Side-chain substitutions in a minibinder for a TrmB family regulator

This site on a TrmB family transcriptional regulator from a Thermoplasmata archaeon poses a mixed chemical problem. Aliphatic and aromatic side chains lie among charged ones, spread over helices, loops and a strand. A binder has to cover the greasy surface while leaving each polar group either a partner or access to water.

Target sequence: MKRKCCCFTMEEQKSTKTLNRIFLDIFESRVKAKIYLYLLRREHDTSENIITYTGFYPSTVRKALFEMFEQNIVYRKKVKKNSKGNNPYTYYPVSPIKILRKYTKNIESKFNSVINKDGRYIKIKIEMGKGDKA

Starting design, a 78-residue minibinder: MKRKITLEQLKEFVKEAMENGSNKAEKGEYFMEKVSEYLPGIDASKEDKIELFMKFKELVELLEFMKFISLIIELKEQ

The predicted pose of the binder on its target:
């Protein structure tokens, strides 16, 4: 078994409430948080599918995706499509670990500006729990 | 002499600062005092202590979010 299915359960309801509190502090928007989690689960998707499966208004999703792209929380690629319209973007989540590392570099820089008077400095290391474990 | 602050220690320092300070300045002072036990000789202004406390508090919150993301990824499998 390689992956676990994320099903709606009691755990999922509890996690959703906790996630909303955290997301309002970090992502500044419940819409952006839900889109990001959707993309983590789906790996990538078009704005049309994101609108369909999140249920937010089309303008809300498109604005959020633009802002998330500007914030480097998602990236996008044009893909070949069967549709007759534009070549739409497919959106990808920026890796959670990359977002975390960028945030910690900002903290590291601030901390080091405070303590660097003696030539000392700190380094903040973040390691995933099962990186190279076999 | 290893001068490390683990994630668990960082979470504890944030929690204690939230419990023991009545405002951001007191929380910043408390937090940086705990940090100073591991990294002596920190000479930070009051404003810097507040900023560092708030940034580390946000880091703790982001790390809790990362645990939630990992749970979602692990539950995607059949």
């Amino acid at each position: 078994m390689k992956r676990k299915c994320c099903c709606f359960t009691m755990e999922e309801q509890k996690s959703t409430k906790t996630l909303n509190r955290i997301f309002l502090d970090i992502f500044e928007s419940r819409v952006k948080a839900k889109i990001y989690l959707y993309l983590l689960r789906r790996e990538h998707d078009t704005s049309e599918n994101i609108i369909t499966y999140t249920g937010f208004y089309p303008s809300t999703v498109r604005k959020a995706l633009f802002e998330m792209f500007e914030q480097n929380i998602v990236y996008r690629k044009k893909v070949k499509k069967n549709s007759k319209g534009n070549n739409p973007y497919t959106y990808y989540p920026v890796s959670p670990i990359k977002i975390l590392r960028k945030y910690t570099k900002n903290i590291e820089s601030k901390f080091n500006s405070v303590i660097n008077k003696d030539g000392r400095y700190i380094k903040i290391k973040i390691e995933m729990g099962k990186g190279d474990k076999a | 002499m290893k001068r490390k602050i683990t994630l668990e220690q960082l979470k504890e320092f944030v929690k204690e600062a939230m419990e023991n300070g009545s405002n951001k300045a007191e929380k910043g002072e408390y937090f940086m005092e705990k940090v100073s036990e591991y990294l002596p000789g920190i000479d930070a202004s009051k404003e810097d202590k507040i900023e560092l406390f708030m940034k580390f508090k946000e880091l703790v919150e982001l790390l809790e979010f990362m645990k939630f993301i990992s749970l979602i990824i692990e539950l995607k499998e059949q």

Nothing here is measured in a laboratory: the structures are computed, and every effect is judged from the predicted interface. Each design carries one substitution and is compared with the reference, meaning the best design so far.

The first design is Leu52Glu, in the binder's third helix, where the leucine rests against target Lys110, Phe111 and Val114. The substitution is predicted to weaken binding greatly. No reliable pose emerges for the variant, but the likely cost is a carboxylate pushed against nonpolar side chains, which the nearby lysine apparently cannot offset.

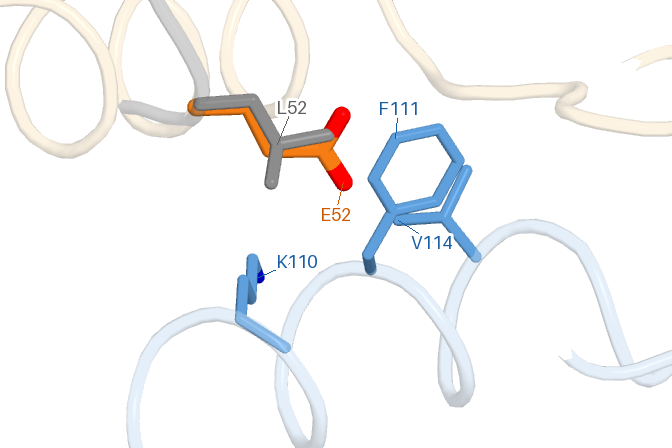
Leu52Glu laid onto the reference pose, with the old side chain in gray, the new one in orange and target Lys110, Phe111 and Val114 in blue. Only one of the repeated predictions is pictured each time, with dashes for its possible hydrogen bonds; some don't hold up in repeat predictions, and the text doesn't count them.

Lys76Ile alters the binder's second strand, where the lysine hydrogen-bonds to the backbone of target Leu40 and Arg41. Binding is predicted to weaken. The variant's placement is uncertain; one plausible reason is that the isoleucine side chain has no hydrogen bond to offer.

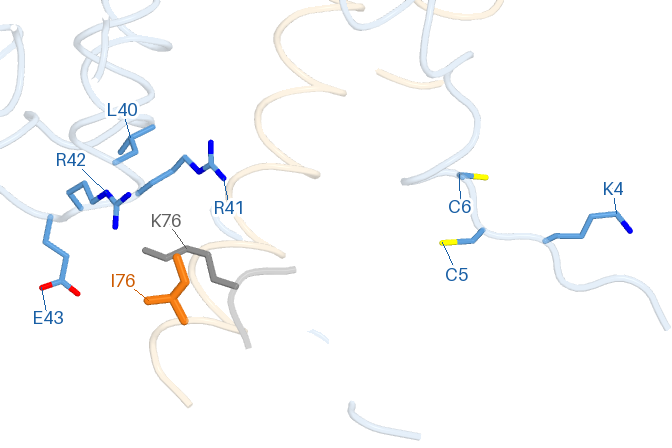
Lys76Ile, shown with target Leu40, Arg41 and nearby residues.

In the loop between the binder's second and third helices, Pro40Glu replaces a proline whose backbone accepts a hydrogen bond from target Arg120. The prediction is much weaker binding, with no dependable pose. Although glutamate could in principle pair with the arginine, the proline ring may matter more as a restraint on the loop's shape.

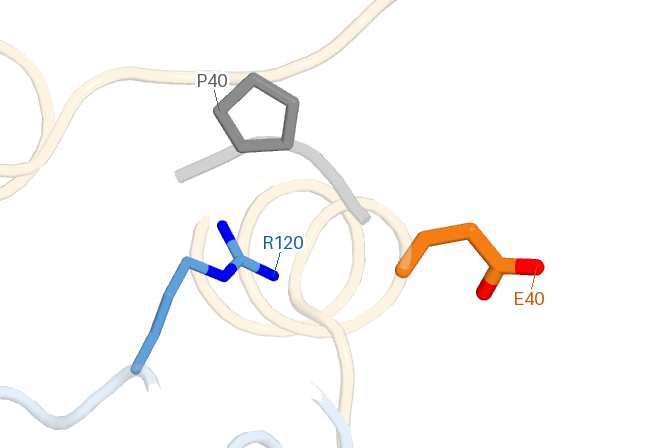
Pro40Glu laid onto the reference pose beside target Arg120.

One position earlier in that loop, Leu39Ile changes a side chain that lies against target Phe111. This substitution is predicted to strengthen binding, and the design becomes the reference. Ile39 touches both Phe111 and target Ile122, and the binder shifts. Binder Gly41 and Asp43 gain backbone hydrogen bonds to target Asn116 and Val114, respectively, and binder Ala44 meets Val114. Some contacts go, including the bond from binder Pro40 to target Arg120. Branching closer to the backbone may settle the loop into a shape that fits the target better.

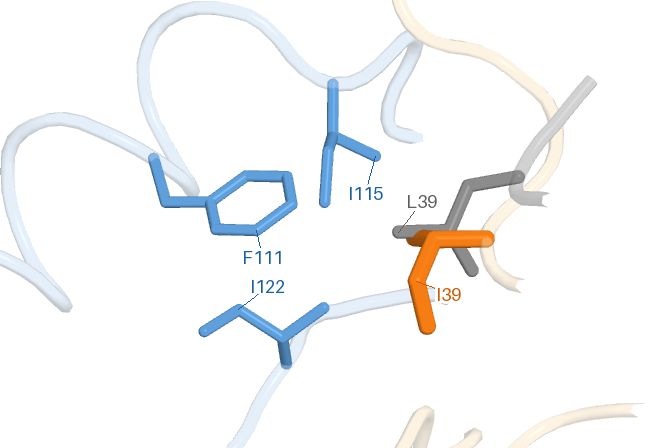
Leu39Ile with target Phe111, Ile115 and Ile122.

Lys76Leu returns to the strand. In the shifted reference, binder Lys76 lies against target Tyr121, shares a backbone hydrogen bond with it, and sits near the like charge of target Lys125. A large weakening of binding is predicted, and the variant cannot be placed with confidence. Removing a possible repulsion is evidently not enough. Since isoleucine also fares poorly, this position may need a long side chain with a polar tip.

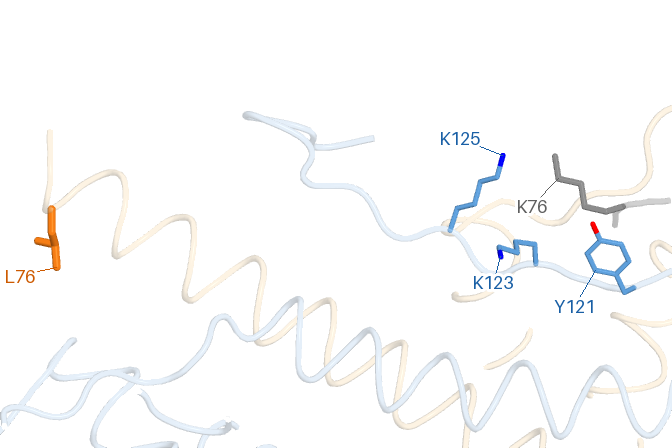
Lys76Leu laid onto the reference pose with target Tyr121, Lys123 and Lys125.

Asp48Gly removes a side chain of the binder's third helix that forms a salt bridge with target Lys110 and also touches Val114. It is predicted to weaken binding sharply. There is no trustworthy structure to inspect, but glycine gives up the charge pair and tends to loosen helices, and either effect could contribute.

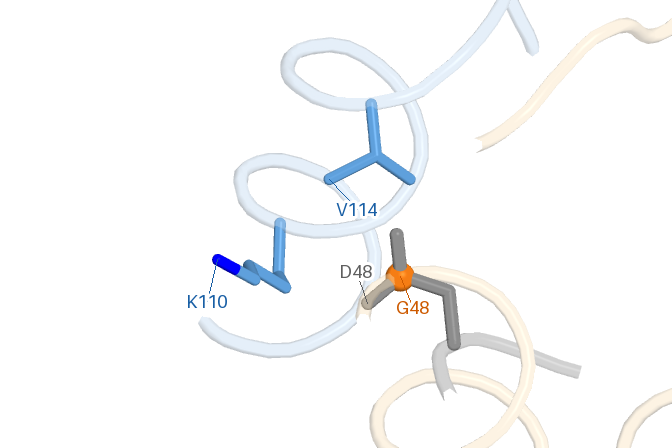
Asp48Gly with target Lys110 and Val114.

Further along the same helix, Phe56Leu replaces a ring that contacts target Ile107, Phe111 and Ile124. Predicted binding is about the same, so the reference stands. Leu56 reaches only Ile107, while binder Ile73 now touches Phe111. That neighbour may make up for part of the lost aromatic surface.

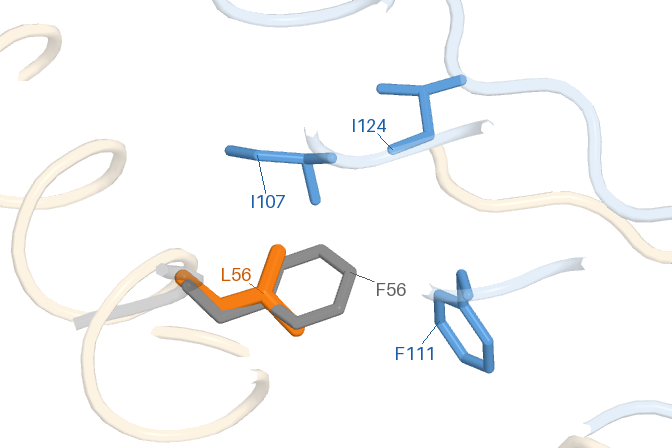
Phe56Leu with target Ile107, Phe111 and Ile124.

Pro40Trp revisits the binder's loop proline, which now only grazes target Arg120. Binding is predicted to weaken greatly, and no pose is reliable. Direct contact explains little here. Two very different replacements both do badly, which suggests that the proline's value lies in the backbone geometry it imposes.

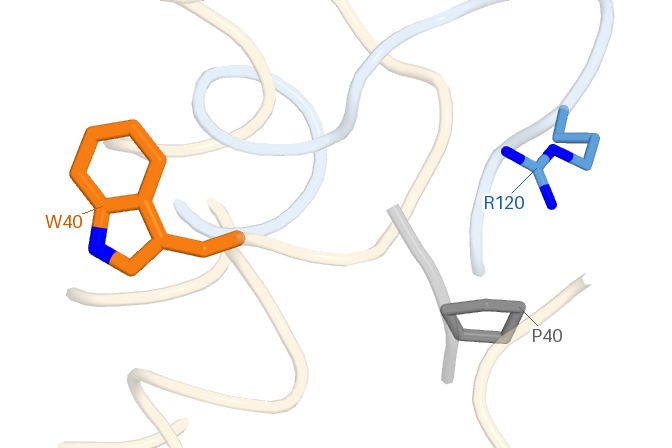
Pro40Trp laid onto the reference pose near target Arg120.

On the binder's strand, Leu75Lys replaces a leucine lying against target Arg120 and Ile122. The substitution is predicted to weaken binding substantially. Lys75 finds no lasting contact, the binder moves, and the backbone hydrogen bonds from binder Phe68 and Ser70 to target Gly129 and Glu127 disappear. A positive charge next to Arg120 may be repelled enough to disturb the pairing of the strands.

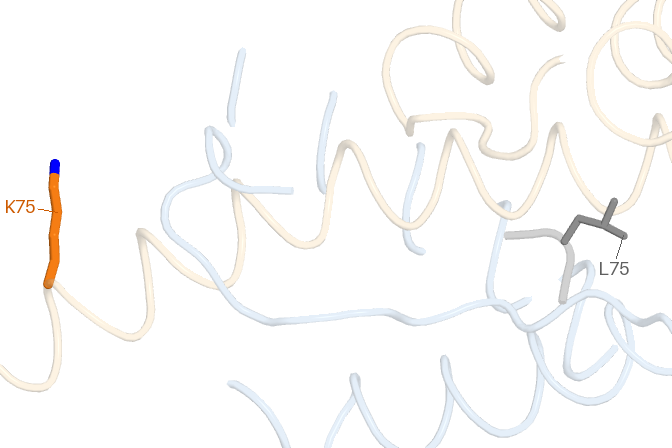
Leu75Lys, with the earlier binder laid onto the new pose and no target residue close enough to draw.

Leu59Ile swaps isomers in the binder's third helix, at a position touching target Tyr103, Thr104 and Ile107. The prediction shows essentially no change in binding, and the leucine stays. Ile59 keeps those partners and adds target Leu100, while binder Ile69 loses its contact with that residue. The patch seems to accept either aliphatic shape.

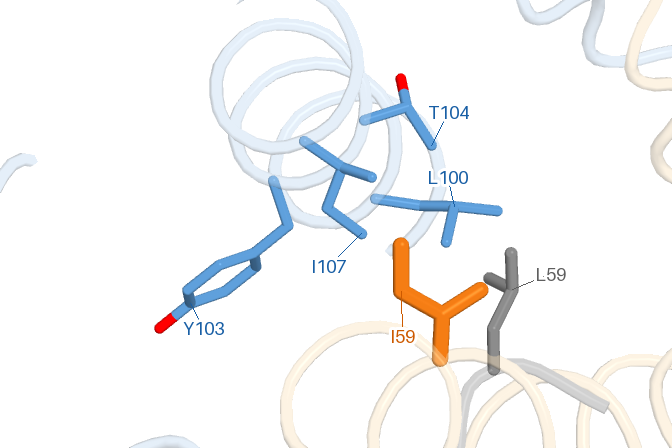
Leu59Ile among target Leu100, Tyr103, Thr104 and Ile107.

Phe68Asp falls in the loop leading into the binder's second strand, where the phenylalanine makes a backbone hydrogen bond with target Gly129. Binding is predicted to strengthen greatly, and this design, which also carries Ile39, becomes the reference. Asp68 keeps the bond and lies against Gly129 and target Lys130. Along the strand, binder Leu71, Ile72 and Glu74 gain contacts with target Ile126, Glu127 and Lys125, respectively, although binder Glu58 loses a hydrogen bond to target Tyr103. A small acid probably suits this polar spot better than a ring with nothing to cover, letting the strands sit closer. Attraction to Lys130 may help, but no salt bridge is modelled.

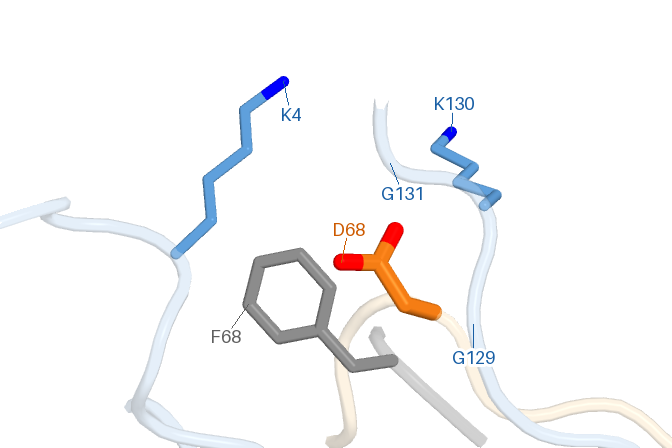
Phe68Asp with target Lys4, Gly129, Lys130 and Gly131.

In the middle of the binder's strand, Ile73Asp changes a side chain that meets target Ile122 and Ile124. Much weaker binding is predicted. Asp73 holds no stable contact, the pose shifts, and binder Asp68 and Ser70 lose their backbone bonds to target Gly129 and Glu127. This face of the target strand is hydrophobic, so the cost of stripping water from a carboxylate probably pulls the pairing apart.

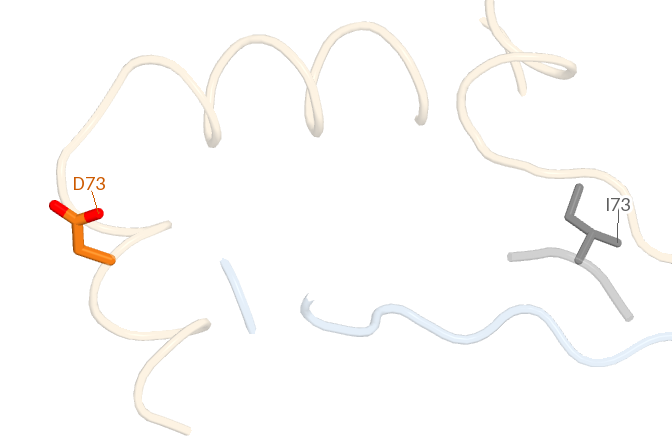
Ile73Asp, with the earlier binder laid onto the new pose and no target residue near enough to show.

Leu71Val shortens a side chain on the same face of the binder's strand, in contact with target Ile124 and Ile126. It leaves predicted binding about level and is not carried forward. Val71 reaches both isoleucines, presumably because valine is still nonpolar and sits comfortably in strands.

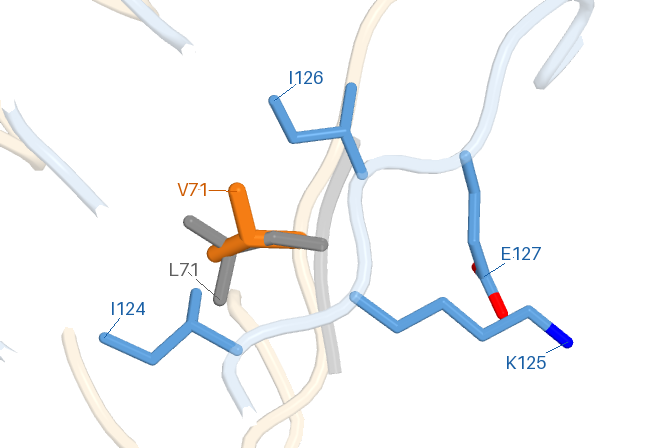
Leu71Val with target Ile124, Lys125, Ile126 and Glu127.

Glu58Thr lies in the binder's third helix. The glutamate forms a salt bridge with target Arg21 and touches target Tyr103 and Asp25, the latter a like charge. The substitution is predicted to strengthen binding, and Thr58 joins Ile39 and Asp68 in the reference. The threonine hydrogen-bonds to Asp25 and fits against target Ile26 and Tyr103. Trading a repulsion for a hydrogen bond and closer packing appears to outweigh the lost salt bridge.

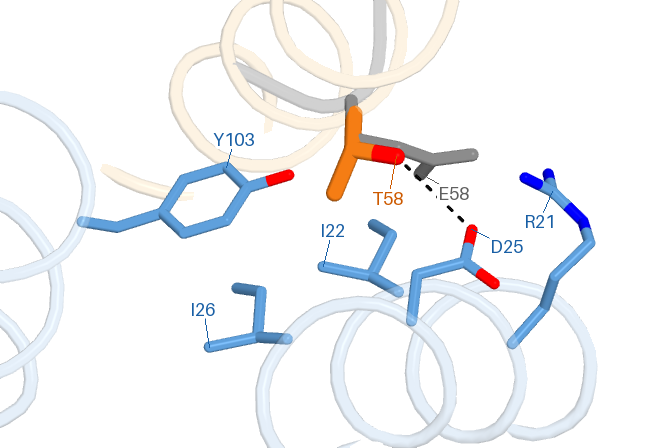
Glu58Thr with target Arg21, Ile22, Asp25, Ile26 and Tyr103.

Thr58Lys then replaces that threonine, with its bond to target Asp25 and its contacts with Ile26 and Tyr103. The predicted effect is to weaken binding. Lys58 does form a salt bridge with Asp25, but it no longer touches Ile26, and binder Ile72 and Ile73 lose contacts with the target strand. With both glutamate and lysine behind threonine, a compact fit seems to count for more here than charge.

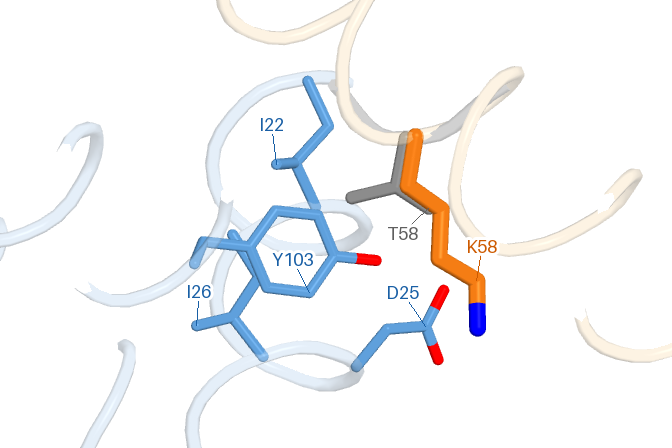
Thr58Lys with target Ile22, Asp25, Ile26 and Tyr103.

Phe56Leu comes up again on the current reference, where the binder's ring still meets target Ile107, Phe111 and Ile124. Predicted binding hardly moves, and Phe56 is retained. As before, Leu56 keeps only Ile107 and binder Ile73 picks up Phe111, though now binder Ile39 and Ile42 lose touch with that ring. The hydrophobic cluster seems able to rearrange at little net cost.

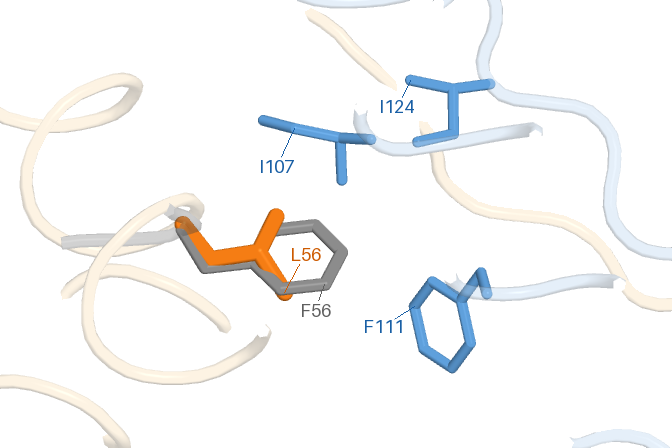
Phe56Leu in the later reference, with target Ile107, Phe111 and Ile124.

Lys67Asp reverses a charge in the loop after the binder's third helix, where the lysine only brushes target Cys7. No real change in binding is predicted, so the reference is unaltered. Asp67 forms a salt bridge with target Arg3, and binder Phe65 gains a backbone bond to target Thr9. These contacts near the end of the target chain may be too exposed or mobile to add much.

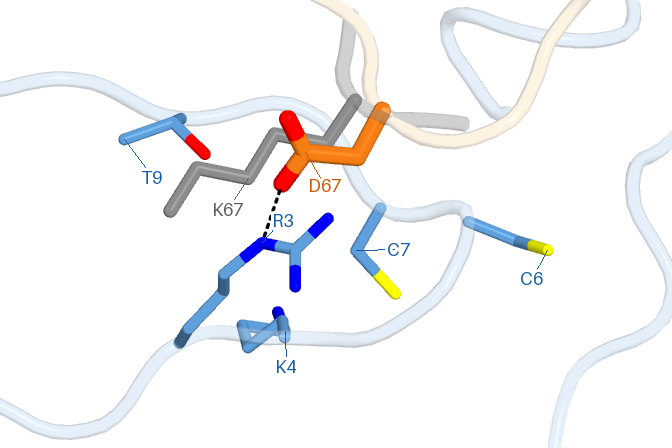
Lys67Asp with target Arg3, Lys4, Cys6, Cys7 and Thr9.

Leu75Asn puts an amide in the binder's strand, where the leucine now rests on target Arg120 alone. Binding is predicted to stay much the same, and the leucine remains. Asn75 makes only glancing contact with Arg120 and target Tyr121. Leucine's packing thus looks dispensable, which points to charge as the trouble with lysine, although the two substitutions are made on different references.

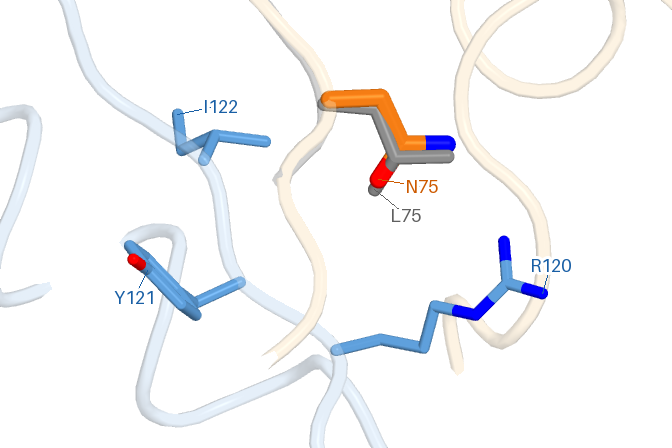
Leu75Asn with target Arg120, Tyr121 and Ile122.

Asp43Gln changes a binder loop residue whose backbone hydrogen-bonds to that of target Val114. The design is predicted to bind about as well as the reference and does not replace it. Gln43 makes the same bond, as seems reasonable for an interaction that does not use the side chain.

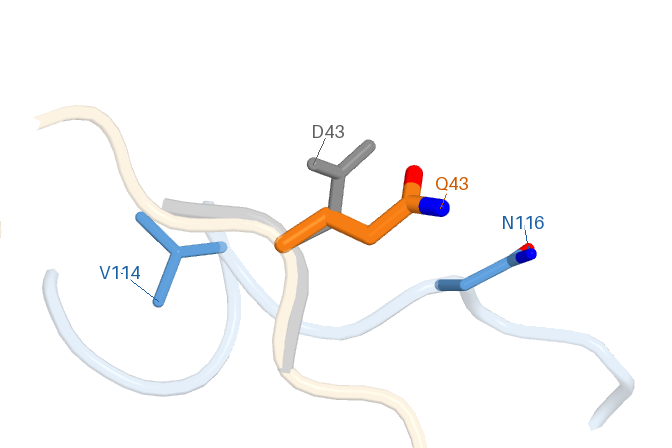
Asp43Gln with target Val114 and Asn116.

The best design overall combines Leu39Ile, Phe68Asp and Glu58Thr. It is predicted to bind far more strongly than the starting design, and its interface is modelled with confidence.

Final sequence: MKRKITLEQLKEFVKEAMENGSNKAEKGEYFMEKVSEYIPGIDASKEDKIELFMKFKTLVELLEFMKDISLIIELKEQ

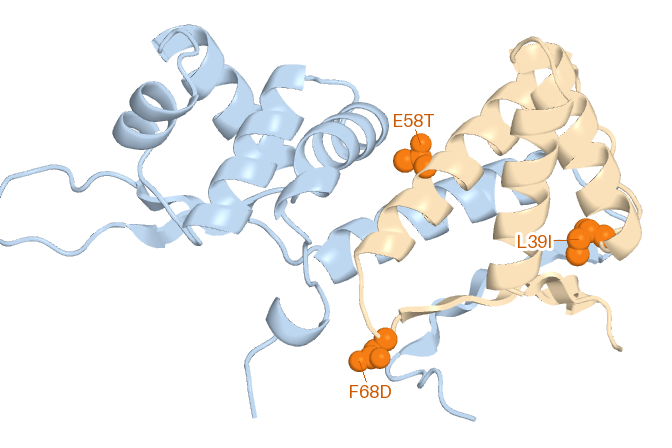
The whole final complex, with the target in pale blue, the binder in pale orange and the substituted side chains Ile39, Thr58 and Asp68 as orange spheres.

The predictions favor a binder that lays a helix across the target's helical surface and pairs a strand with the target's own, through backbone bonds running from target Gly119 to Gly129. Nonpolar side chains at binder positions 39, 52, 56 and 59 cover the patch around target Ile107 and Phe111, while those at 71 and 73 meet target Ile122, Ile124 and Ile126. Isoleucine is preferred over leucine at 39, whereas 56, 59 and 71 each tolerate the other hydrophobic residue tried.

Around that core, the favored binder residues are proline at 40, aspartate at 48 facing target Lys110, a compact threonine at 58 beside target Asp25, aspartate at 68 and lysine at 76. Binder positions 43 and 67 look permissive, and 75 accepts leucine or asparagine. The predictions disfavor acids at the hydrophobic positions 52 and 73, glycine at 48, lysine at 75, long charged side chains at 58 and aliphatic ones at 76. A new salt bridge is not enough by itself to improve predicted binding, which appears to depend more on keeping the core covered and the strands paired.